Designing a minibinder against UPF0178 protein Hhal_1913

Our target is the UPF0178 protein Hhal_1913: MRIWVDADACPGAIKEILFRAAQRTGVELTLVANHPIRVPPSPVIRSVQVAAGFDVADHEIVRRVAAGDLVITGDIPLAAEVIEAGAQALNPRGERYTPETIRERLNMRDFMDTLRASGVDTGGSAALSQRDRQAFANELDRILARRPSQG

Our starting binder has 66 residues: QSEEEKILKKGRPNLEEFRREIERFRRSGSISPGSLRQLEEDYEEFLRAYDEFRDMVERKKRERRQ

A model of the two together, with the target as the first chain:
């Protein structure tokens, strides 16, 4: 299992949780962004800088992801693509995306985008709370505890 | 006729379809309670946005008559 992070939209508190988890477990962690990201010195933690562009980091993650990997993203289209590749997807608020529901969530997001284009204020995302950080840490720990042993 | 009215006409069947899918998941138990809650939250957000848009369109129609 490797962990890939869509880091352009990943809160700093979530990155810190991921750094500690990778150092504790030895699981490889790669942050992908269109800007430089400081990472702690570690044999398992790295960053990849991609060119600026709306979908460039997403395409890089999809190209590199393998079955059994974990992807950290709040972007439902990216989550859908990586789930199809056999990976797991976890958002920064601690919610797992699942194969059974991702189609419905994508369709609802598409309709919300249509409403936004017509000028409806759908409300912004709430700020990341302490509860959200704890939920993310707990769900990450469950995923890492259940990972297959390296053969 | 208006772009707003077209959006309302397209959105209503999709809103109903989402509600029916959520009820189907609830009855079957085929997804986890957490996944069901995520869908319900998405649906509630969509419903609020749709209702606000519909109210805006109705307000604009009333203003044109006056």
């Amino acid at each position: 299992m490797r962990i890939w992070v869509d880091a352009d939209a990943c809160p700093g508190a979530i990155k810190e949780i991921l750094f500690r988890a990778a150092q504790r477990t030895g699981v490889e962690l790669t942050l992908v962004a269109n800007h430089p990201i400081r990472v702690p010195p570690s044999p398992v933690i790295r960053s990849v800088q991609v060119a600026a562009g709306f979908d460039v980091a997403d395409h890089e993650i999809v190209r590199r992801v393998a079955a059994g990997d974990l992807v950290i993203t709040g972007d439902i289209p990216l989550a859908a693509e990586v789930i199809e590749a056999g990976a797991q997807a976890l958002n920064p608020r601690g919610e797992r995306y699942t194969p059974e529901t991702i189609r419905e969530r994508l369709n609802m997001r598409d309709f919300m985008d249509t409403l936004r284009a017509s000028g409806v204020d759908t409300g912004g995302s709430a700020a990341l709370s302490q509860r959200d950080r704890q939920a993310f840490a707990n769900e990450l720990d469950r995923i890492l505890a259940r990972r297959p042993s390296q053969g | 006729q208006s772009e707003e009215e077209k959006i309302l006409k397209k959105g209503r069947p999709n809103l109903e379809e989402f509600r029916r899918e959520i009820e189907r998941f609830r009855r079957s138990g085929s997804i986890s309670p957490g996944s069901l809650r995520q869908l319900e939250e998405d649906y509630e957000e969509f419903l609020r946005a749709y209702d606000e848009f519909r109210d805006m369109v109705e307000r604009k129609k009333r203003e044109r008559r006056q």

The site is mostly helical. The target's M108, F111, M112 and L115 form a nonpolar patch, with the V120 and D121 loop at one end. Toward the other end lie the polar E100, T101, E104 and R105, and a loop running from R93 to R96. All structures and binding effects described here are predicted by computation, and none has been measured.

The binder is two helices joined by a loop. Each step makes replacements in the best binder so far, which we call the template.

1. F18S ranks far better than the starting design and gives us a new template. With phenylalanine at this position in the first helix, the binder cannot be placed reliably on the target. With serine it can, and S18 hydrogen bonds to the target's E104 while resting against M108. A small hydroxyl group plausibly suits this border between polar and nonpolar surface, though we have no earlier contacts to compare.

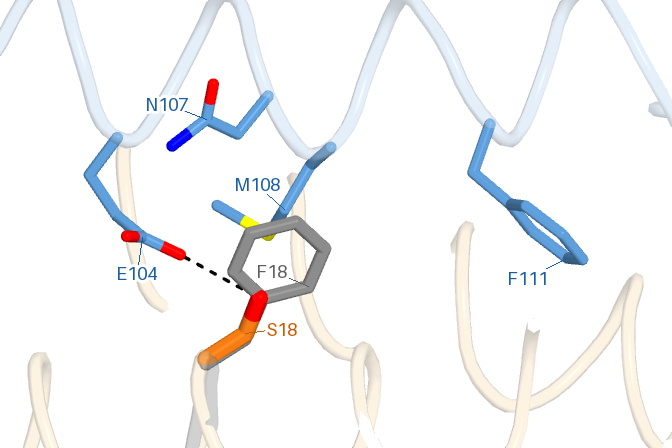
F18S is shown with the old side chain in gray, the new one in orange, and target residues E104, N107, M108 and F111 in blue. These views use one predicted model apiece and draw its polar contacts as dashes; the text goes by what most predictions agree on, which may be fewer bonds.

2. Q38N, in the second helix, underperforms in silico, so Q38 stays. Glutamine lies against the target's E95 and hydrogen bonds to R105. Asparagine, one carbon shorter, bonds to E95 instead. The lost reach to R105 may be the cost, even though the binder's Y50 gains contact with the target's F111.

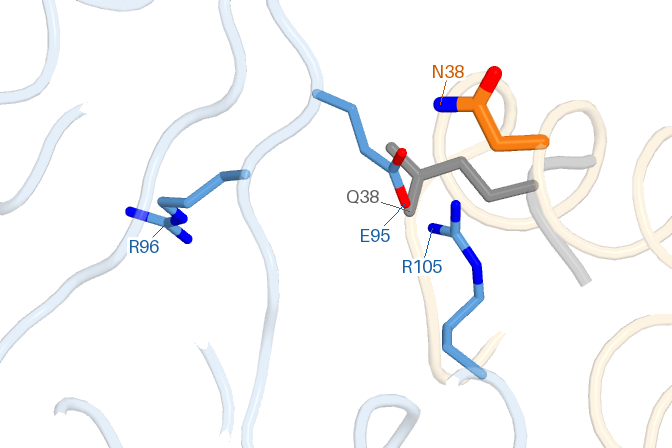
Q38N is shown with target residues E95, R96 and R105.

3. D42Y/E45S is predicted to be very harmful, and we discard it. In the template, D42 forms a salt bridge with the target's R105 and touches M108, while E45 lies against M112. Without these acidic side chains, no dependable binding arrangement emerges. Losing the salt bridge is a likely cause, but we cannot separate the two replacements.

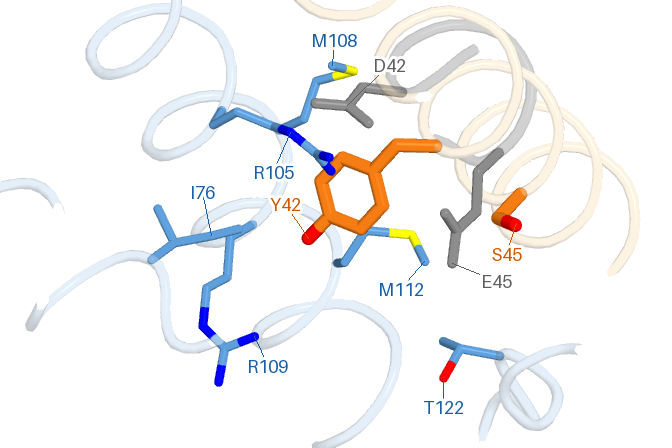
D42Y/E45S is shown with target residues including R105, M108, R109 and M112.

4. F25R ranks worse, and the template stands. The binder's F25 only grazes the target's E100 and T101, whereas arginine donates a hydrogen bond to the E100 backbone. That bond is apparently a poor trade for the ring, perhaps because a flexible, charged side chain is costly to hold in place.

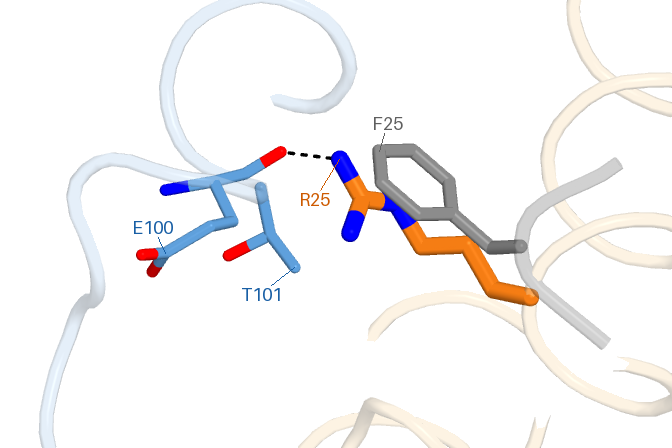
F25R is shown beside the target's E100 and T101.

5. S35A/F46W underperforms badly in silico and is dropped. The binder's S35 brushes the target's T98 and T101, and F46 sits against M108, F111 and M112. After the replacements, the binder has no convincing placement. Tryptophan may be too bulky for the patch, although removing the serine hydroxyl could also matter.

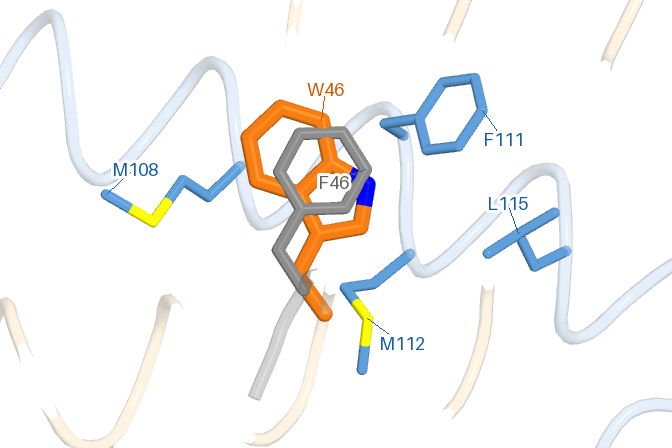
F46W is shown with target residues M108, F111, M112 and L115.

6. With F25L/E52G the design ranks worse, so we keep neither. Leucine retains a faint contact with the target's E100 but loses T101, and glycine gives up the glutamate's light touch on V120 and D121. Glycine also tends to destabilize helices. Either replacement could be responsible.

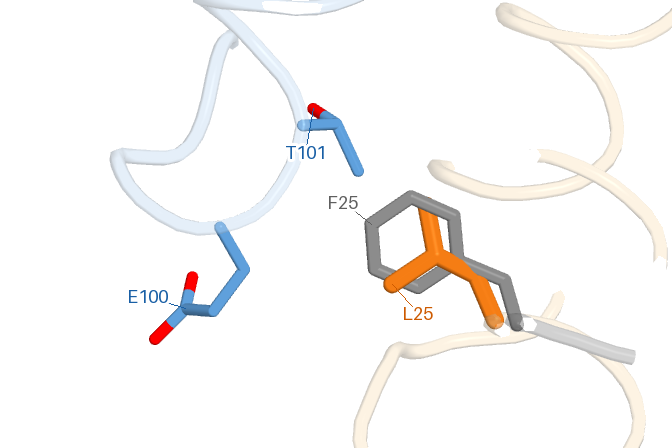
F25L is shown beside the target's E100 and T101.

7. K61R is predicted to be harmless, but brings no gain and is not adopted. Neither lysine nor arginine makes lasting contact with the target from this far along the second helix. The binder's A49 loses contact with the target's M112, at no evident cost.

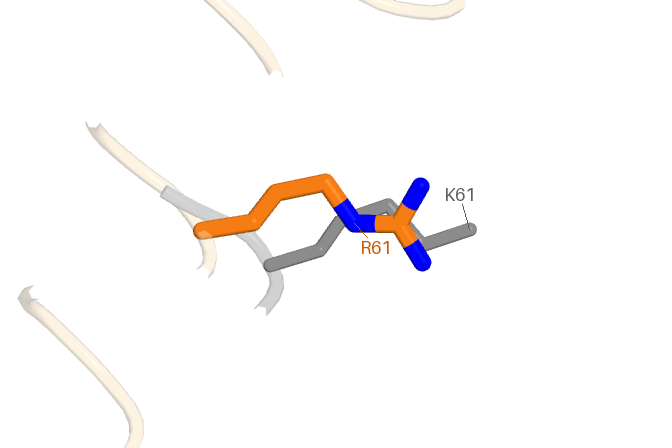
K61R is shown with no target residue close enough to draw.

8. I31H/Y43L ranks about level with the template, which we retain. In the binder's loop, histidine keeps isoleucine's contact with the target's T101 and adds a hydrogen bond to T98. Leucine at 43 meets M108, as tyrosine does. The binder also shifts, bringing its L15 onto the target's F111 while its Q38 loses E95 and R105, so gains and losses may cancel.

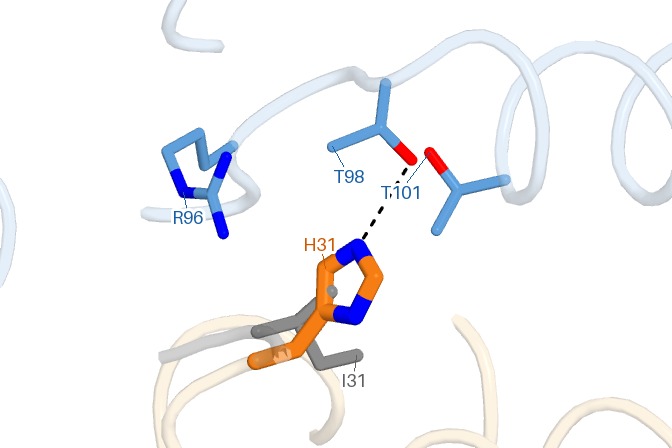
I31H is shown with target residues R96, T98 and T101, the old binder overlaid on the new pose.

9. I31V/E52K outperforms the template in silico, and both replacements carry forward. Valine preserves the contact with the target's T101. Where E52 only skims the target's V120 and D121, K52 settles against V120 and hydrogen bonds to the D121 backbone. Lysine's long nonpolar stem and positive tip seem well suited to this loop, though its effect is not isolated from valine's.

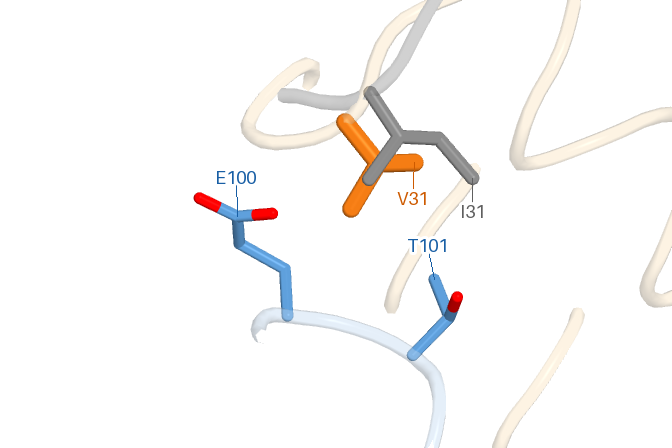
I31V is shown beside the target's E100 and T101.

10. K10R leaves the ranking about the same, and K10 stays. Lysine grazes the target's F111, and arginine grazes both F111 and T114. These contacts are probably too slight to matter.

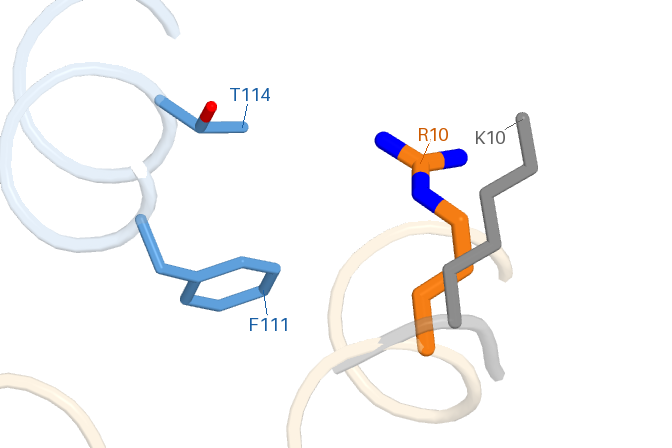
K10R is shown with target residues F111 and T114.

11. F46V is predicted to be helpful and enters the template. Valine touches the same target residues as phenylalanine: M108, F111 and M112. Around it, the binder's L15 and Y50 now reach F111, while I7 loses that contact. A close approach of like charges, binder E41 and target E95, also disappears, as does a salt bridge from binder E45 to target R109. The smaller side chain may let its neighbors close around F111, a reading that also fits the tryptophan result in step 5.

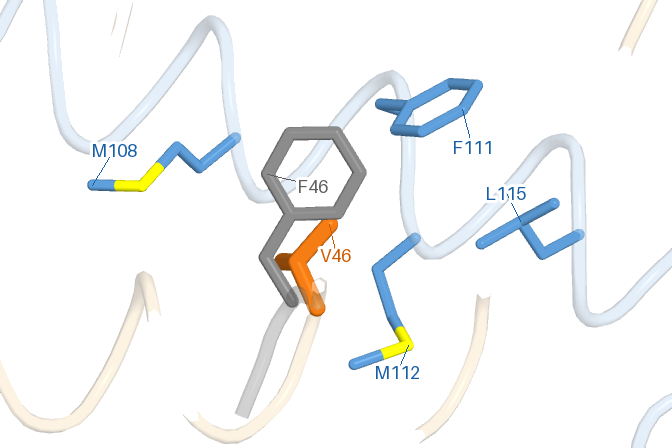
F46V is shown with target residues M108, F111, M112 and L115.

12. K10R, tried on this updated template, is neutral in silico and is set aside. Here neither side chain holds a contact with the target.

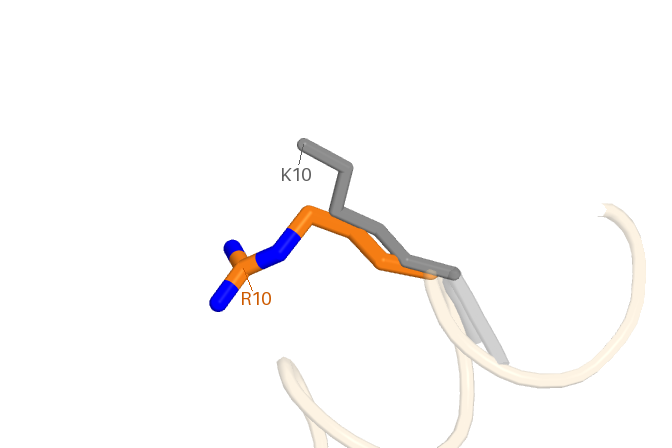
K10R is shown without target residues, as none is near enough.

13. S18Y ranks about the same, so serine remains. Tyrosine gives up the hydrogen bond to the target's E104, makes one to the N107 backbone, and lies across N107, M108 and F111. Meanwhile the binder's L15 loses F111, and its E21 comes near the like-charged E104. Notice that a large ring is tolerated here, so size alone seems unlikely to explain step 1. Serine and tyrosine share a hydroxyl that phenylalanine lacks, although the template has also changed since then.

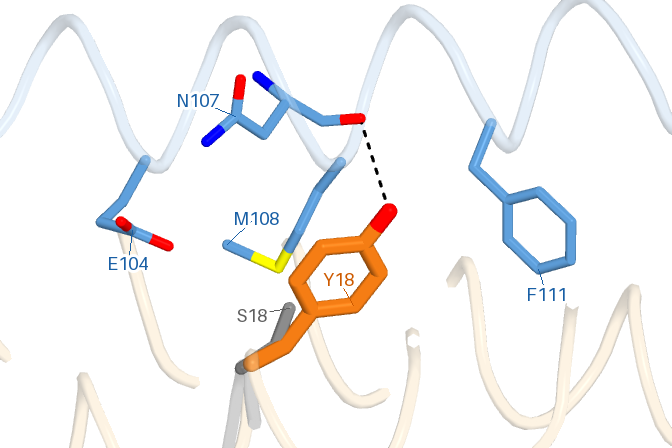
S18Y is shown with target residues E104, N107, M108 and F111.

14. K10R/S32N is predicted to be harmless without helping, and the template is unchanged. Neither position engages the target consistently, before or after. The binder's V31 slips off the target's T101 with no apparent penalty.

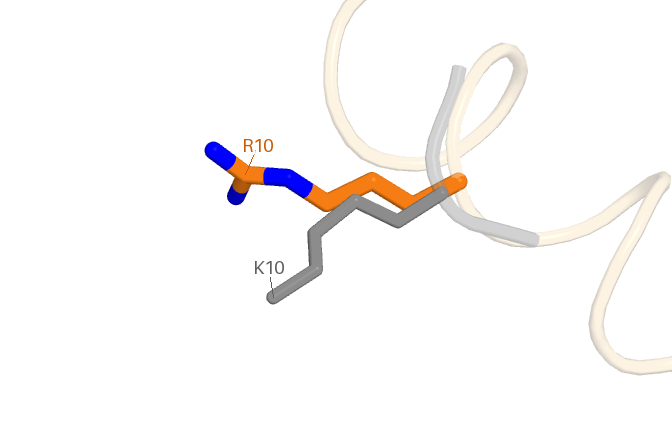
K10R is shown with no target residue in drawing range.

15. Q38I/L39Y ranks better and becomes the template. Isoleucine gives up glutamine's hydrogen bond to the target's R105, but spreads its contact from E95 to R93 and G94. Tyrosine keeps leucine's contacts with T101, E104 and R105 and extends to M108, which the binder's S18 and D42 no longer touch. New hydrogen bonds join binder N14 to target N107, and binder S35 to the target's R96 backbone. Even charged residues offer nonpolar stems, so a closer fit against them may explain the gain, which belongs to the pair.

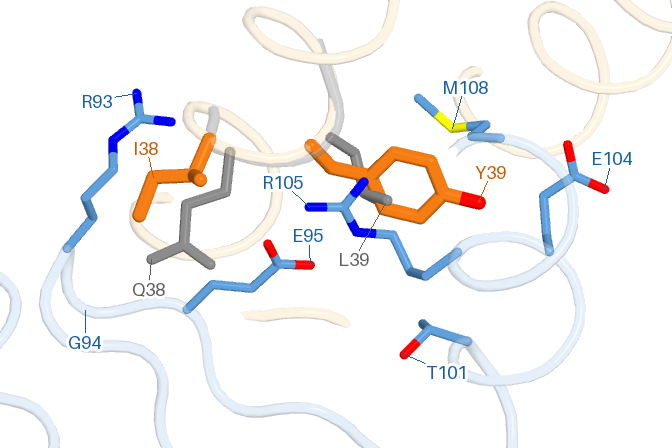
Q38I/L39Y is shown with target residues R93, G94, E95, T101, E104, R105 and M108, the old binder overlaid on the new pose.

16. K10R again makes little difference to the ranking and is left out. Position 10 has no stable target contact with either side chain. A hydrogen bond appears between binder S32 and target E139, without evident benefit.

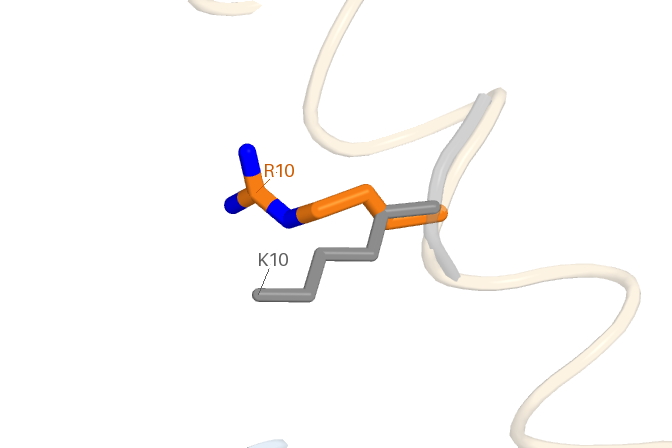
K10R is shown alone, with no target residue near enough to include.

17. S32K/I38Q ranks far worse, and we keep S32 and I38. Position 32 exchanges a glancing contact with the target's E139 for one with E100. Glutamine hydrogen bonds to E95, R105 and the R96 backbone, but lacks isoleucine's contacts with R93 and G94. In the binder's first helix, N14 and S18 lose their hydrogen bonds to the target, and F25 loses its hold on E100. Local bonds may thus come at the expense of the overall fit, though we cannot blame either replacement alone.

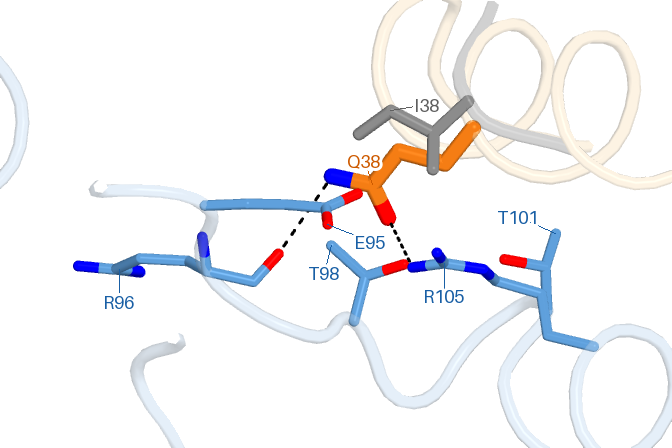
I38Q is shown with target residues E95, R96, T98, T101 and R105, the old binder overlaid on the new pose.

18. F25M/E41D is predicted to be harmful and is not kept. Methionine touches the target's T101 but loses phenylalanine's contact with E100. Aspartate has glutamate's charge, yet seems too short to keep its salt bridge with the target's R93. The bridge from binder R37 to target D132 and the hydrogen bond from binder N14 to target N107 also go. Both replacements could contribute.

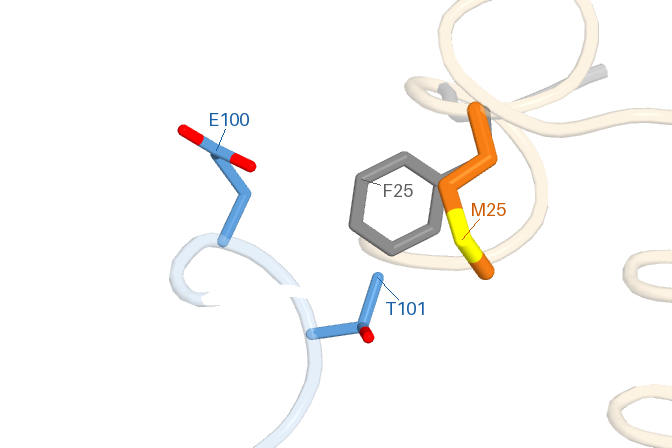
F25M is shown beside the target's E100 and T101.

The best design overall comes from step 15. It carries F18S/I31V/Q38I/L39Y/F46V/E52K, ranks far better than the start, and has a confidently predicted interface.

Its sequence is: QSEEEKILKKGRPNLEESRREIERFRRSGSVSPGSLRIYEEDYEEVLRAYDKFRDMVERKKRERRQ

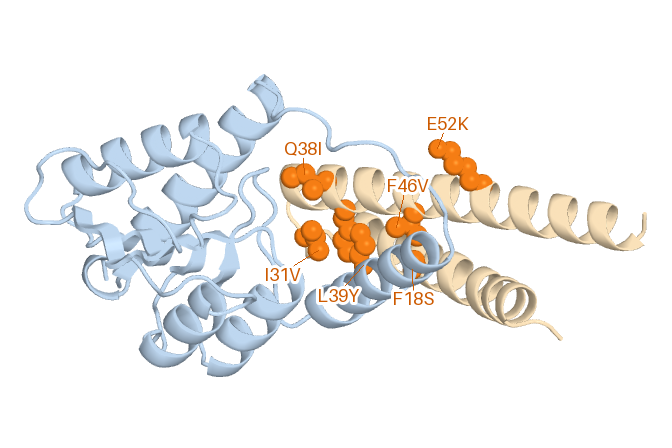
The final complex is shown with the target in pale blue, the binder in pale orange, and side chains that differ from the start as orange spheres.

So what does this target want? Over its nonpolar patch and the adjoining V120, the predictions favor hydrophobic cover from the binder's L15, V46, A49, Y50 and F53, with a compact side chain at 46. At binder position 18, they favor a side chain that can hydrogen bond, either serine or tyrosine. Positions 18 and 46 give the clearest evidence, because each improves the ranking through a single replacement.

On the polar side, the predictions favor phenylalanine at binder position 25, against the target's E100 and T101, and the pair I38 and Y39, against the R93 loop and neighboring helix. The binder's acidic E41 and D42 meet the target's R93, with D42 also bridging to R105. At the opposite end, lysine at 52 appears to suit the target's V120 and D121. Much of this rests on paired replacements, so individual contributions are less certain.

The predictions argue against replacing F25 or putting asparagine at 38 and, more tentatively, against tryptophan at 46, glycine at 52, shortening E41, removing the acids at 42 and 45, or combining lysine at 32 with glutamine at 38. Exchanging lysine for arginine at 10 or 61, at or beyond the edge of the interface, is predicted to change little.